# Editing a minibinder against a GntR family regulator

The target is a GntR family transcriptional regulator from Micrococcaceae.

Target sequence: MVPPAITTVPSSMTAPPGWPVTRRPRLANGAPVSVDESWLPPHLLPDLLSSDLTGSLYRALGAAGHPVEQAEQTVEAAAASVETAALLGIAPGAPVLLFKRRSFTGTEEPGTPIEYAISTYRSDRYQVSMRLALG

Starting binder: GESKHVEIKAKPSSEEEMEETARKVAEAVRKNGKATVSIRRDPGMSPEMLFNLPLLILEALQKLQ

All structures and effects described here come from a prediction model, and real binding may differ.

## 1. What do Phe51→Leu and Ile57→Leu do together?

The candidate is predicted to bind much more weakly than the starting design, which remains the template. In the binder's second helix, Phe51 rests on target Gly55 and Tyr58, and Ile57 on target Phe99. Leucine keeps both sites hydrophobic but changes their shape. With no reliable pose for the candidate, the cause is unclear.

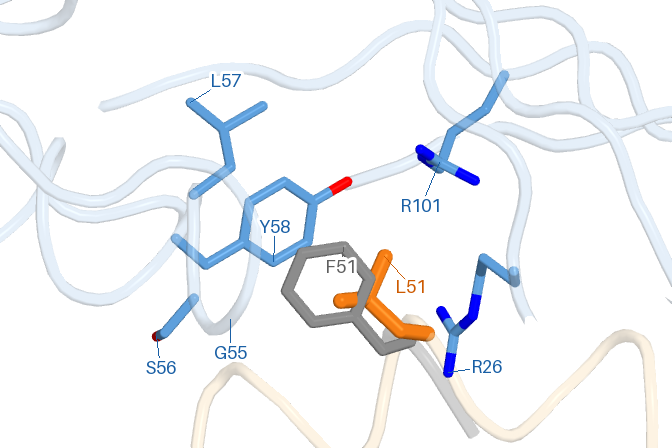
Phe51→Leu near target Gly55 and Tyr58, with the old side chain gray, the new one orange and target residues blue. Only one of the repeated predictions is pictured each time, with dashes for its possible hydrogen bonds; the text follows the consensus of the predictions, so the two can differ.

## 2. How do Thr36→Trp and Ile39→Leu fare?

They bring a predicted loss, and the binder's placement becomes uncertain. Both sit in its second strand, where Thr36 touches target Glu72 and hydrogen-bonds to Thr74, while Ile39 pairs backbones with target Ala71. Threonine and isoleucine branch close to the backbone and favor strands, so replacing both may loosen this pairing.

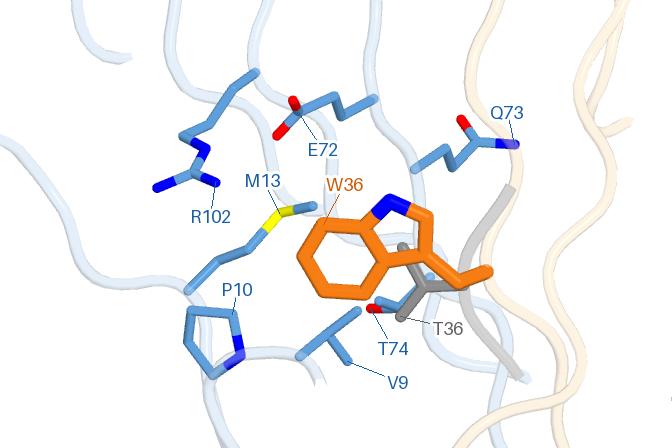
Thr36→Trp with target Glu72, Gln73 and Thr74.

## 3. What follows from Pro54→Trp and Leu55→Trp?

The pair is predicted to destabilize the complex severely. In the template's second helix, Pro54 lies against target Phe99 and Tyr121, and Leu55 also meets Tyr121. Two bulky indole rings may overcrowd this patch, though the model settles on no arrangement that could confirm it.

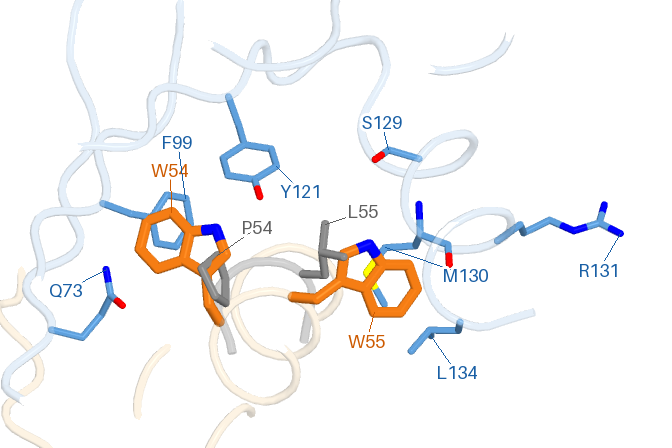
Pro54→Trp and Leu55→Trp, overlaid on the template's pose, with target Phe99 and Tyr121.

## 4. Which way do Arg40→Thr and Pro47→Met move the design?

Predicted binding is weaker, with no dependable pose. Binder Arg40 hydrogen-bonds to target Gln70 and the Thr107 backbone and forms a salt bridge with Glu109. Threonine is short and uncharged, so it probably cannot keep that network. The edit at Pro47, a loop residue touching target Tyr58, may also contribute.

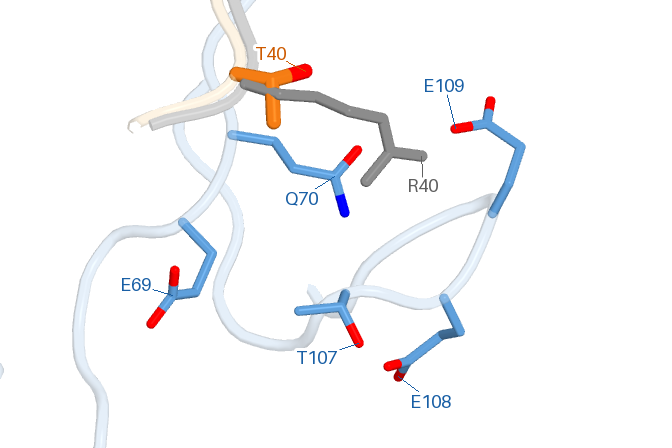
Arg40→Thr, overlaid on the template's pose, with target Gln70, Thr107 and Glu109.

## 5. What comes of Glu7→Ile and Met49→Trp?

The result is a large predicted gain, and this candidate becomes the template. Neither position 7, in the binder's first strand, nor position 49, in its second helix, touches the target consistently before or after. Some packing elsewhere even disappears, including binder Leu58 against target Leu97. The contacts do not explain the gain, though the new hydrophobic side chains might steady the binder's own fold.

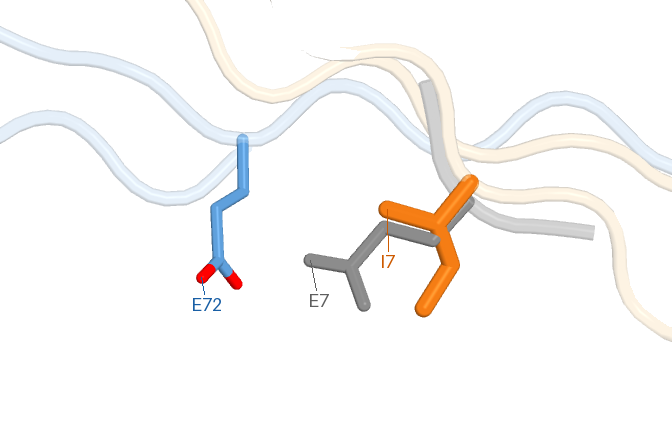
Glu7→Ile with target Glu72.

## 6. How does the template respond to His5→Glu and Pro54→Tyr?

It is predicted to bind far more weakly, and its position on the target is left in doubt. Binder His5 is a loop residue with no lasting target contact, whereas Pro54 sits on target Phe99 and Tyr121. As with tryptophan in candidate 3, a large aromatic ring may fit poorly here, although neither edit is tested alone.

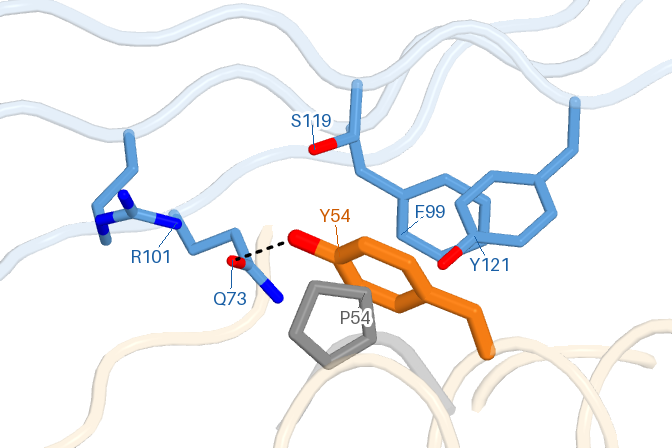
Pro54→Tyr with target Phe99, Arg101 and Tyr121.

## 7. What is the effect of Arg41→Gln and Glu59→Arg?

A predicted loss follows. Just past the binder's second strand, Gln41 keeps the backbone bond and packing with target Glu69 but, being neutral, gives up the salt bridge. The binder's helical Glu59 has no stable partner, and arginine there only grazes target Met130. The lost charge pair may matter, as may the loss of packing between binder Leu58 and target Phe99.

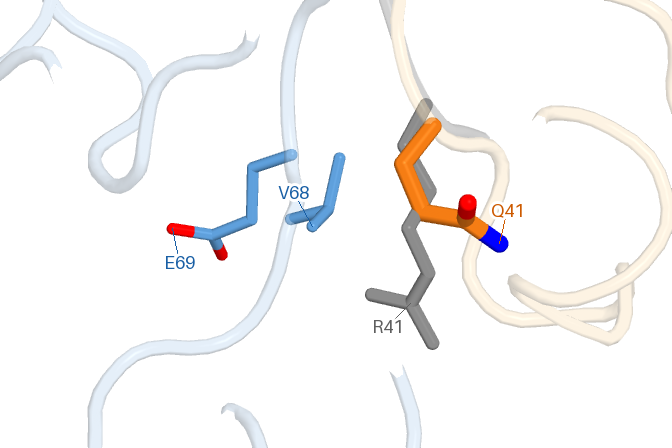
Arg41→Gln with target Val68 and Glu69.

## 8. Where do Leu53→Met and Leu58→Arg lead?

Predicted binding is essentially unchanged, so the template stays. In the binder's second helix, Met53 only brushes target Gln73, on which leucine packs. Arg58 keeps target Tyr121 and trades Phe99 and Tyr126 for Leu97. Arginine's long carbon stem may partly stand in for leucine, and new packing by binder Leu50 and Leu61 may offset the rest.

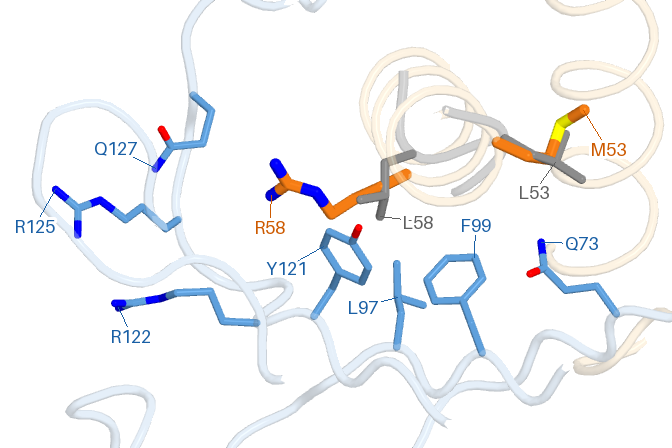
Leu53→Met and Leu58→Arg with target Gln73, Leu97, Phe99 and Tyr121.

## 9. What happens with Leu50→Glu and Leu53→Pro?

These edits are predicted to destabilize the complex greatly, and no trustworthy pose emerges. In the template, Leu50 covers target Ala71 and Leu53 leans on target Gln73. Glutamate puts a charge at a nonpolar contact, while proline removes a backbone hydrogen-bond donor within the helix. Either could account for the result.

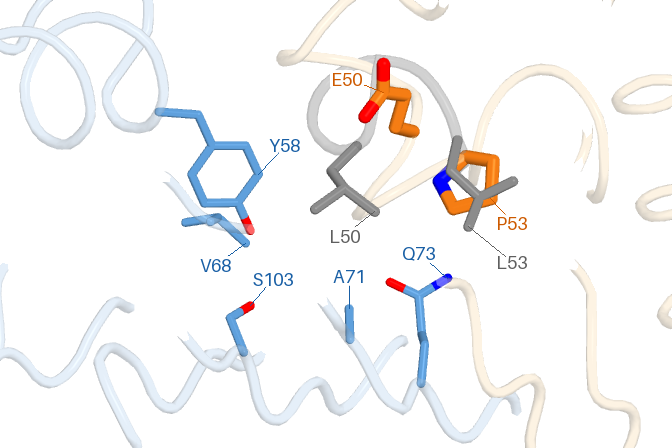
Leu50→Glu and Leu53→Pro with target Tyr58, Ala71 and Gln73.

## 10. What if Phe51→Leu is paired with Leu53→Glu?

There is no clear predicted change, and neither edit is kept. Binder Leu51 holds on to target Tyr58 but loses phenylalanine's contact with Arg26, while binder Glu53 replaces packing on target Gln73 with a hydrogen bond. Position 53 thus seems to accept a polar residue. The result also casts suspicion on Ile57→Leu in candidate 1, though the template has changed since.

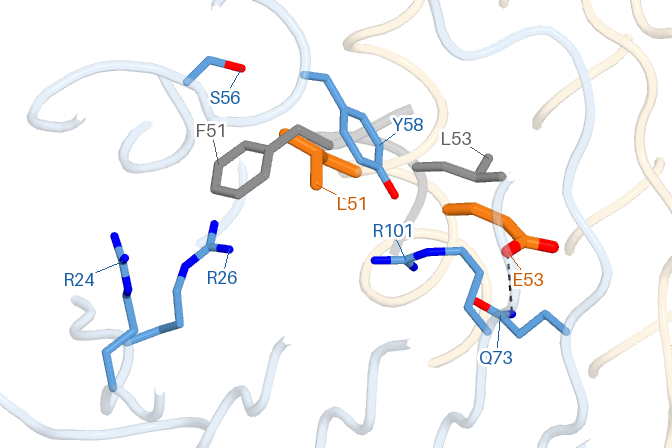
Phe51→Leu and Leu53→Glu with target Arg26, Tyr58 and Gln73.

## 11. How do Ala35→Glu and Leu58→Met play out?

The candidate is predicted to bind more weakly. Binder Glu35 preserves the strand's backbone bond to target Val75, a bond that needs no particular side chain. Binder Met58 keeps target Phe99 and Tyr121 and swaps Tyr126 for Leu97. Since the same swap occurs without net cost in candidate 8, the contacts offer no clear explanation.

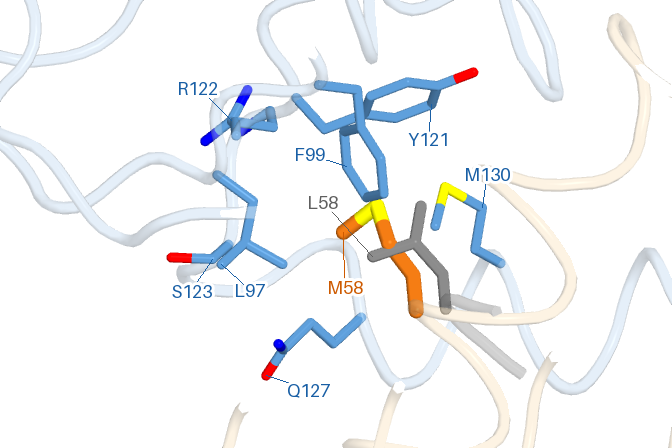
Leu58→Met with target Leu97, Phe99 and Tyr121.

## 12. What do Ser3→Gly and Phe51→Asp change?

They are predicted to stabilize the complex, and both enter the template. Binder position 3 has no regular target contact either way. At position 51, ring packing against target Arg26 and Tyr58 gives way to a hydrogen bond with Ser56. Binder Trp49 also gains a hydrogen bond to the target's Val68 backbone. A small acid plausibly suits this polar, arginine-flanked spot, though the glycine's share is unknown.

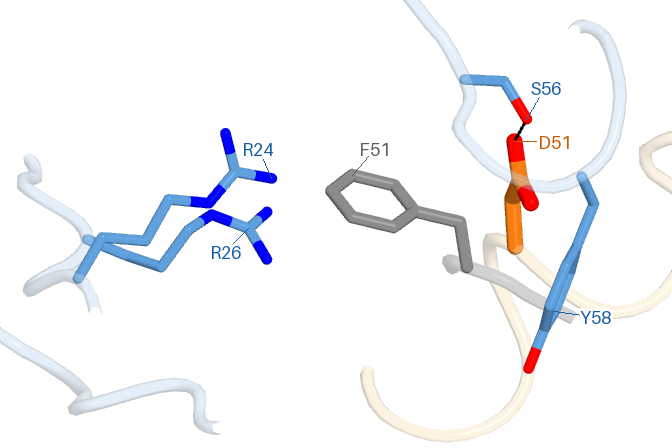
Phe51→Asp with target Arg24, Arg26, Ser56 and Tyr58.

## 13. What results from combining Arg41→Gln with Leu58→His?

The outcome is a predicted loss, and the binder shifts on the target. Binder Gln41 keeps only its backbone bond to target Glu69. Binder His58 retains target Tyr121 and reaches Leu97 and the Arg122 backbone, but leaves Phe99 and Tyr126. Both candidates containing Gln41 fall behind, which hints that arginine is useful there, although each carries a second edit.

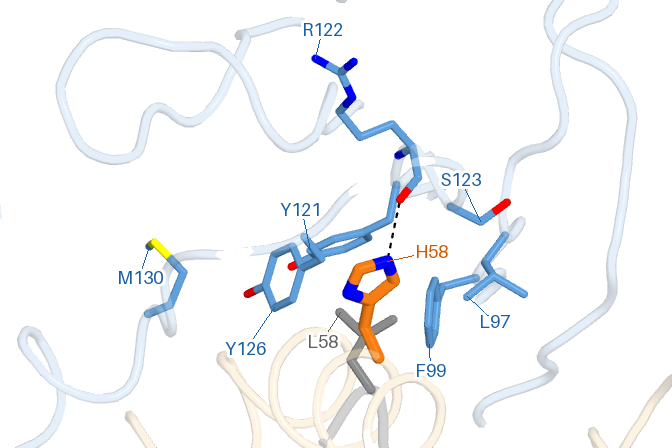
Leu58→His with target Leu97, Phe99, Tyr121, Arg122 and Tyr126.

## 14. How does the design take Pro47→Asp and Pro54→Asp?

It is predicted to bind more tightly, and the template adopts both edits. Binder Asp47 packs on target Gly62, where proline only skims Tyr58 and Val68. Binder Asp54 keeps the contact with target Phe99 and adds a hydrogen bond to Gln73 and a salt bridge with Arg101. This compact charge match is a likely contributor, though the edits arrive together. The gain comes even as binder Arg41 loses its salt bridge with target Glu69.

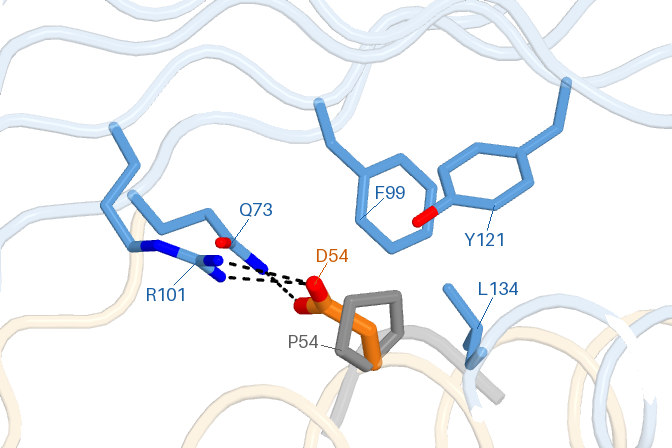
Pro54→Asp with target Gln73, Phe99 and Arg101.

## 15. What about Asp47→Asn and Asp54→His?

This pair is predicted to destabilize the complex and is not kept. Binder Asn47 still meets target Gly62. Binder His54 hydrogen-bonds to target Gln73, Arg101 and Tyr121 and still touches Phe99, but the salt bridge is gone. Both edits remove a negative charge, which suggests that charge matters more here than extra hydrogen bonds.

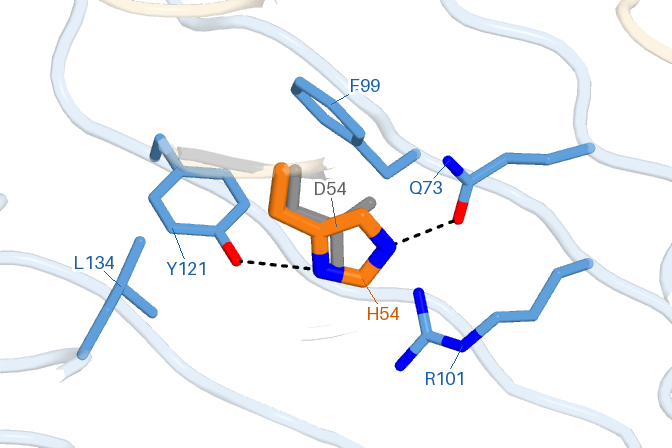
Asp54→His with target Gln73, Phe99, Arg101 and Tyr121.

## 16. How do Lys34→Val and Gln62→Arg compare with the template?

Predicted binding stays about level, and the template is retained. In the binder's strand, Val34 touches target Glu76 but no longer Thr74. In its helix, Arg62 lies against target Tyr126 and Gln127 just as glutamine does. With most of the packing preserved, both positions appear fairly tolerant.

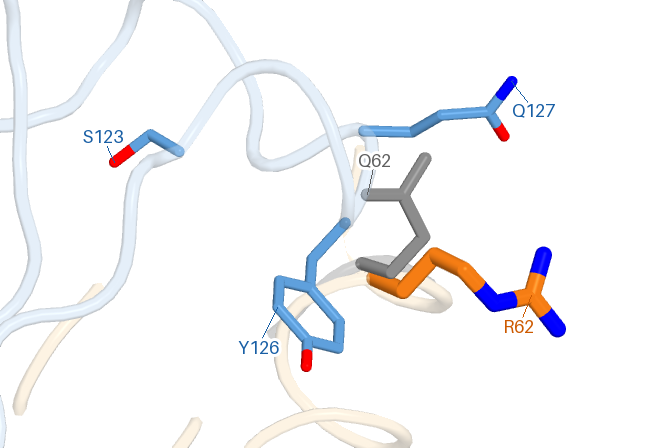
Gln62→Arg with target Tyr126 and Gln127.

## What the target asks of a binder

The best design overall is candidate 14, which carries Ser3→Gly, Glu7→Ile, Pro47→Asp, Met49→Trp, Phe51→Asp and Pro54→Asp. It is predicted to bind much more tightly than the starting design, with a confidently modelled interface.

Final binder: GEGKHVIIKAKPSSEEEMEETARKVAEAVRKNGKATVSIRRDPGMSDEWLDNLDLLILEALQKLQ

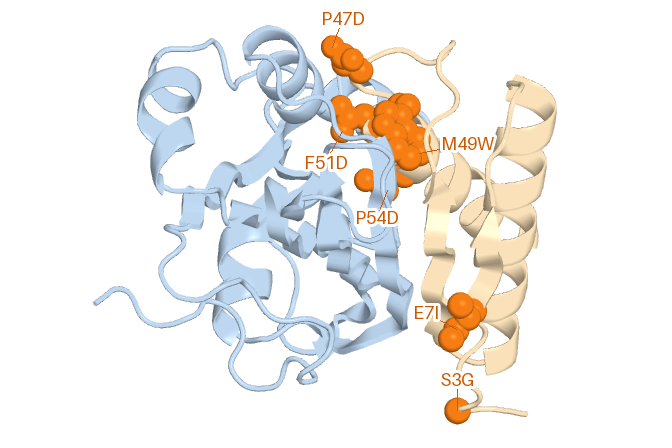
The final complex, with the target pale blue, the binder pale orange and side chains that differ from the start as orange spheres.

The predictions favor a binder that pairs its backbone, from Gly33 to Arg41, with the target strand running from Glu69 to Ala77. Strand-forming residues suit binder positions 36, 37 and 39, and a long, positive Arg40 reaches target Gln70 and Glu109. Arg41 also seems worth keeping.

Along the binder's second helix, they favor mixed chemistry. Hydrophobic Leu50 covers target Tyr58, Val68 and Ala71, Ile57 meets Val75 and Phe99, and Leu58 lies on Phe99, Tyr121 and Tyr126. Binder Trp49 ends up against target Val68 and Glu69. Small acids fit the polar sites, with binder Asp51 at target Ser56 and Asp54 at Gln73 and Arg101, while binder Glu48 and Glu59 pair with target Arg59 and Arg131.

The predictions disfavor large aromatic rings at binder position 54, a charge at 50 combined with proline at 53, and removing the charges at 40, 41, 47 or 54. Because every candidate changes two residues, these lessons about single positions remain inferences.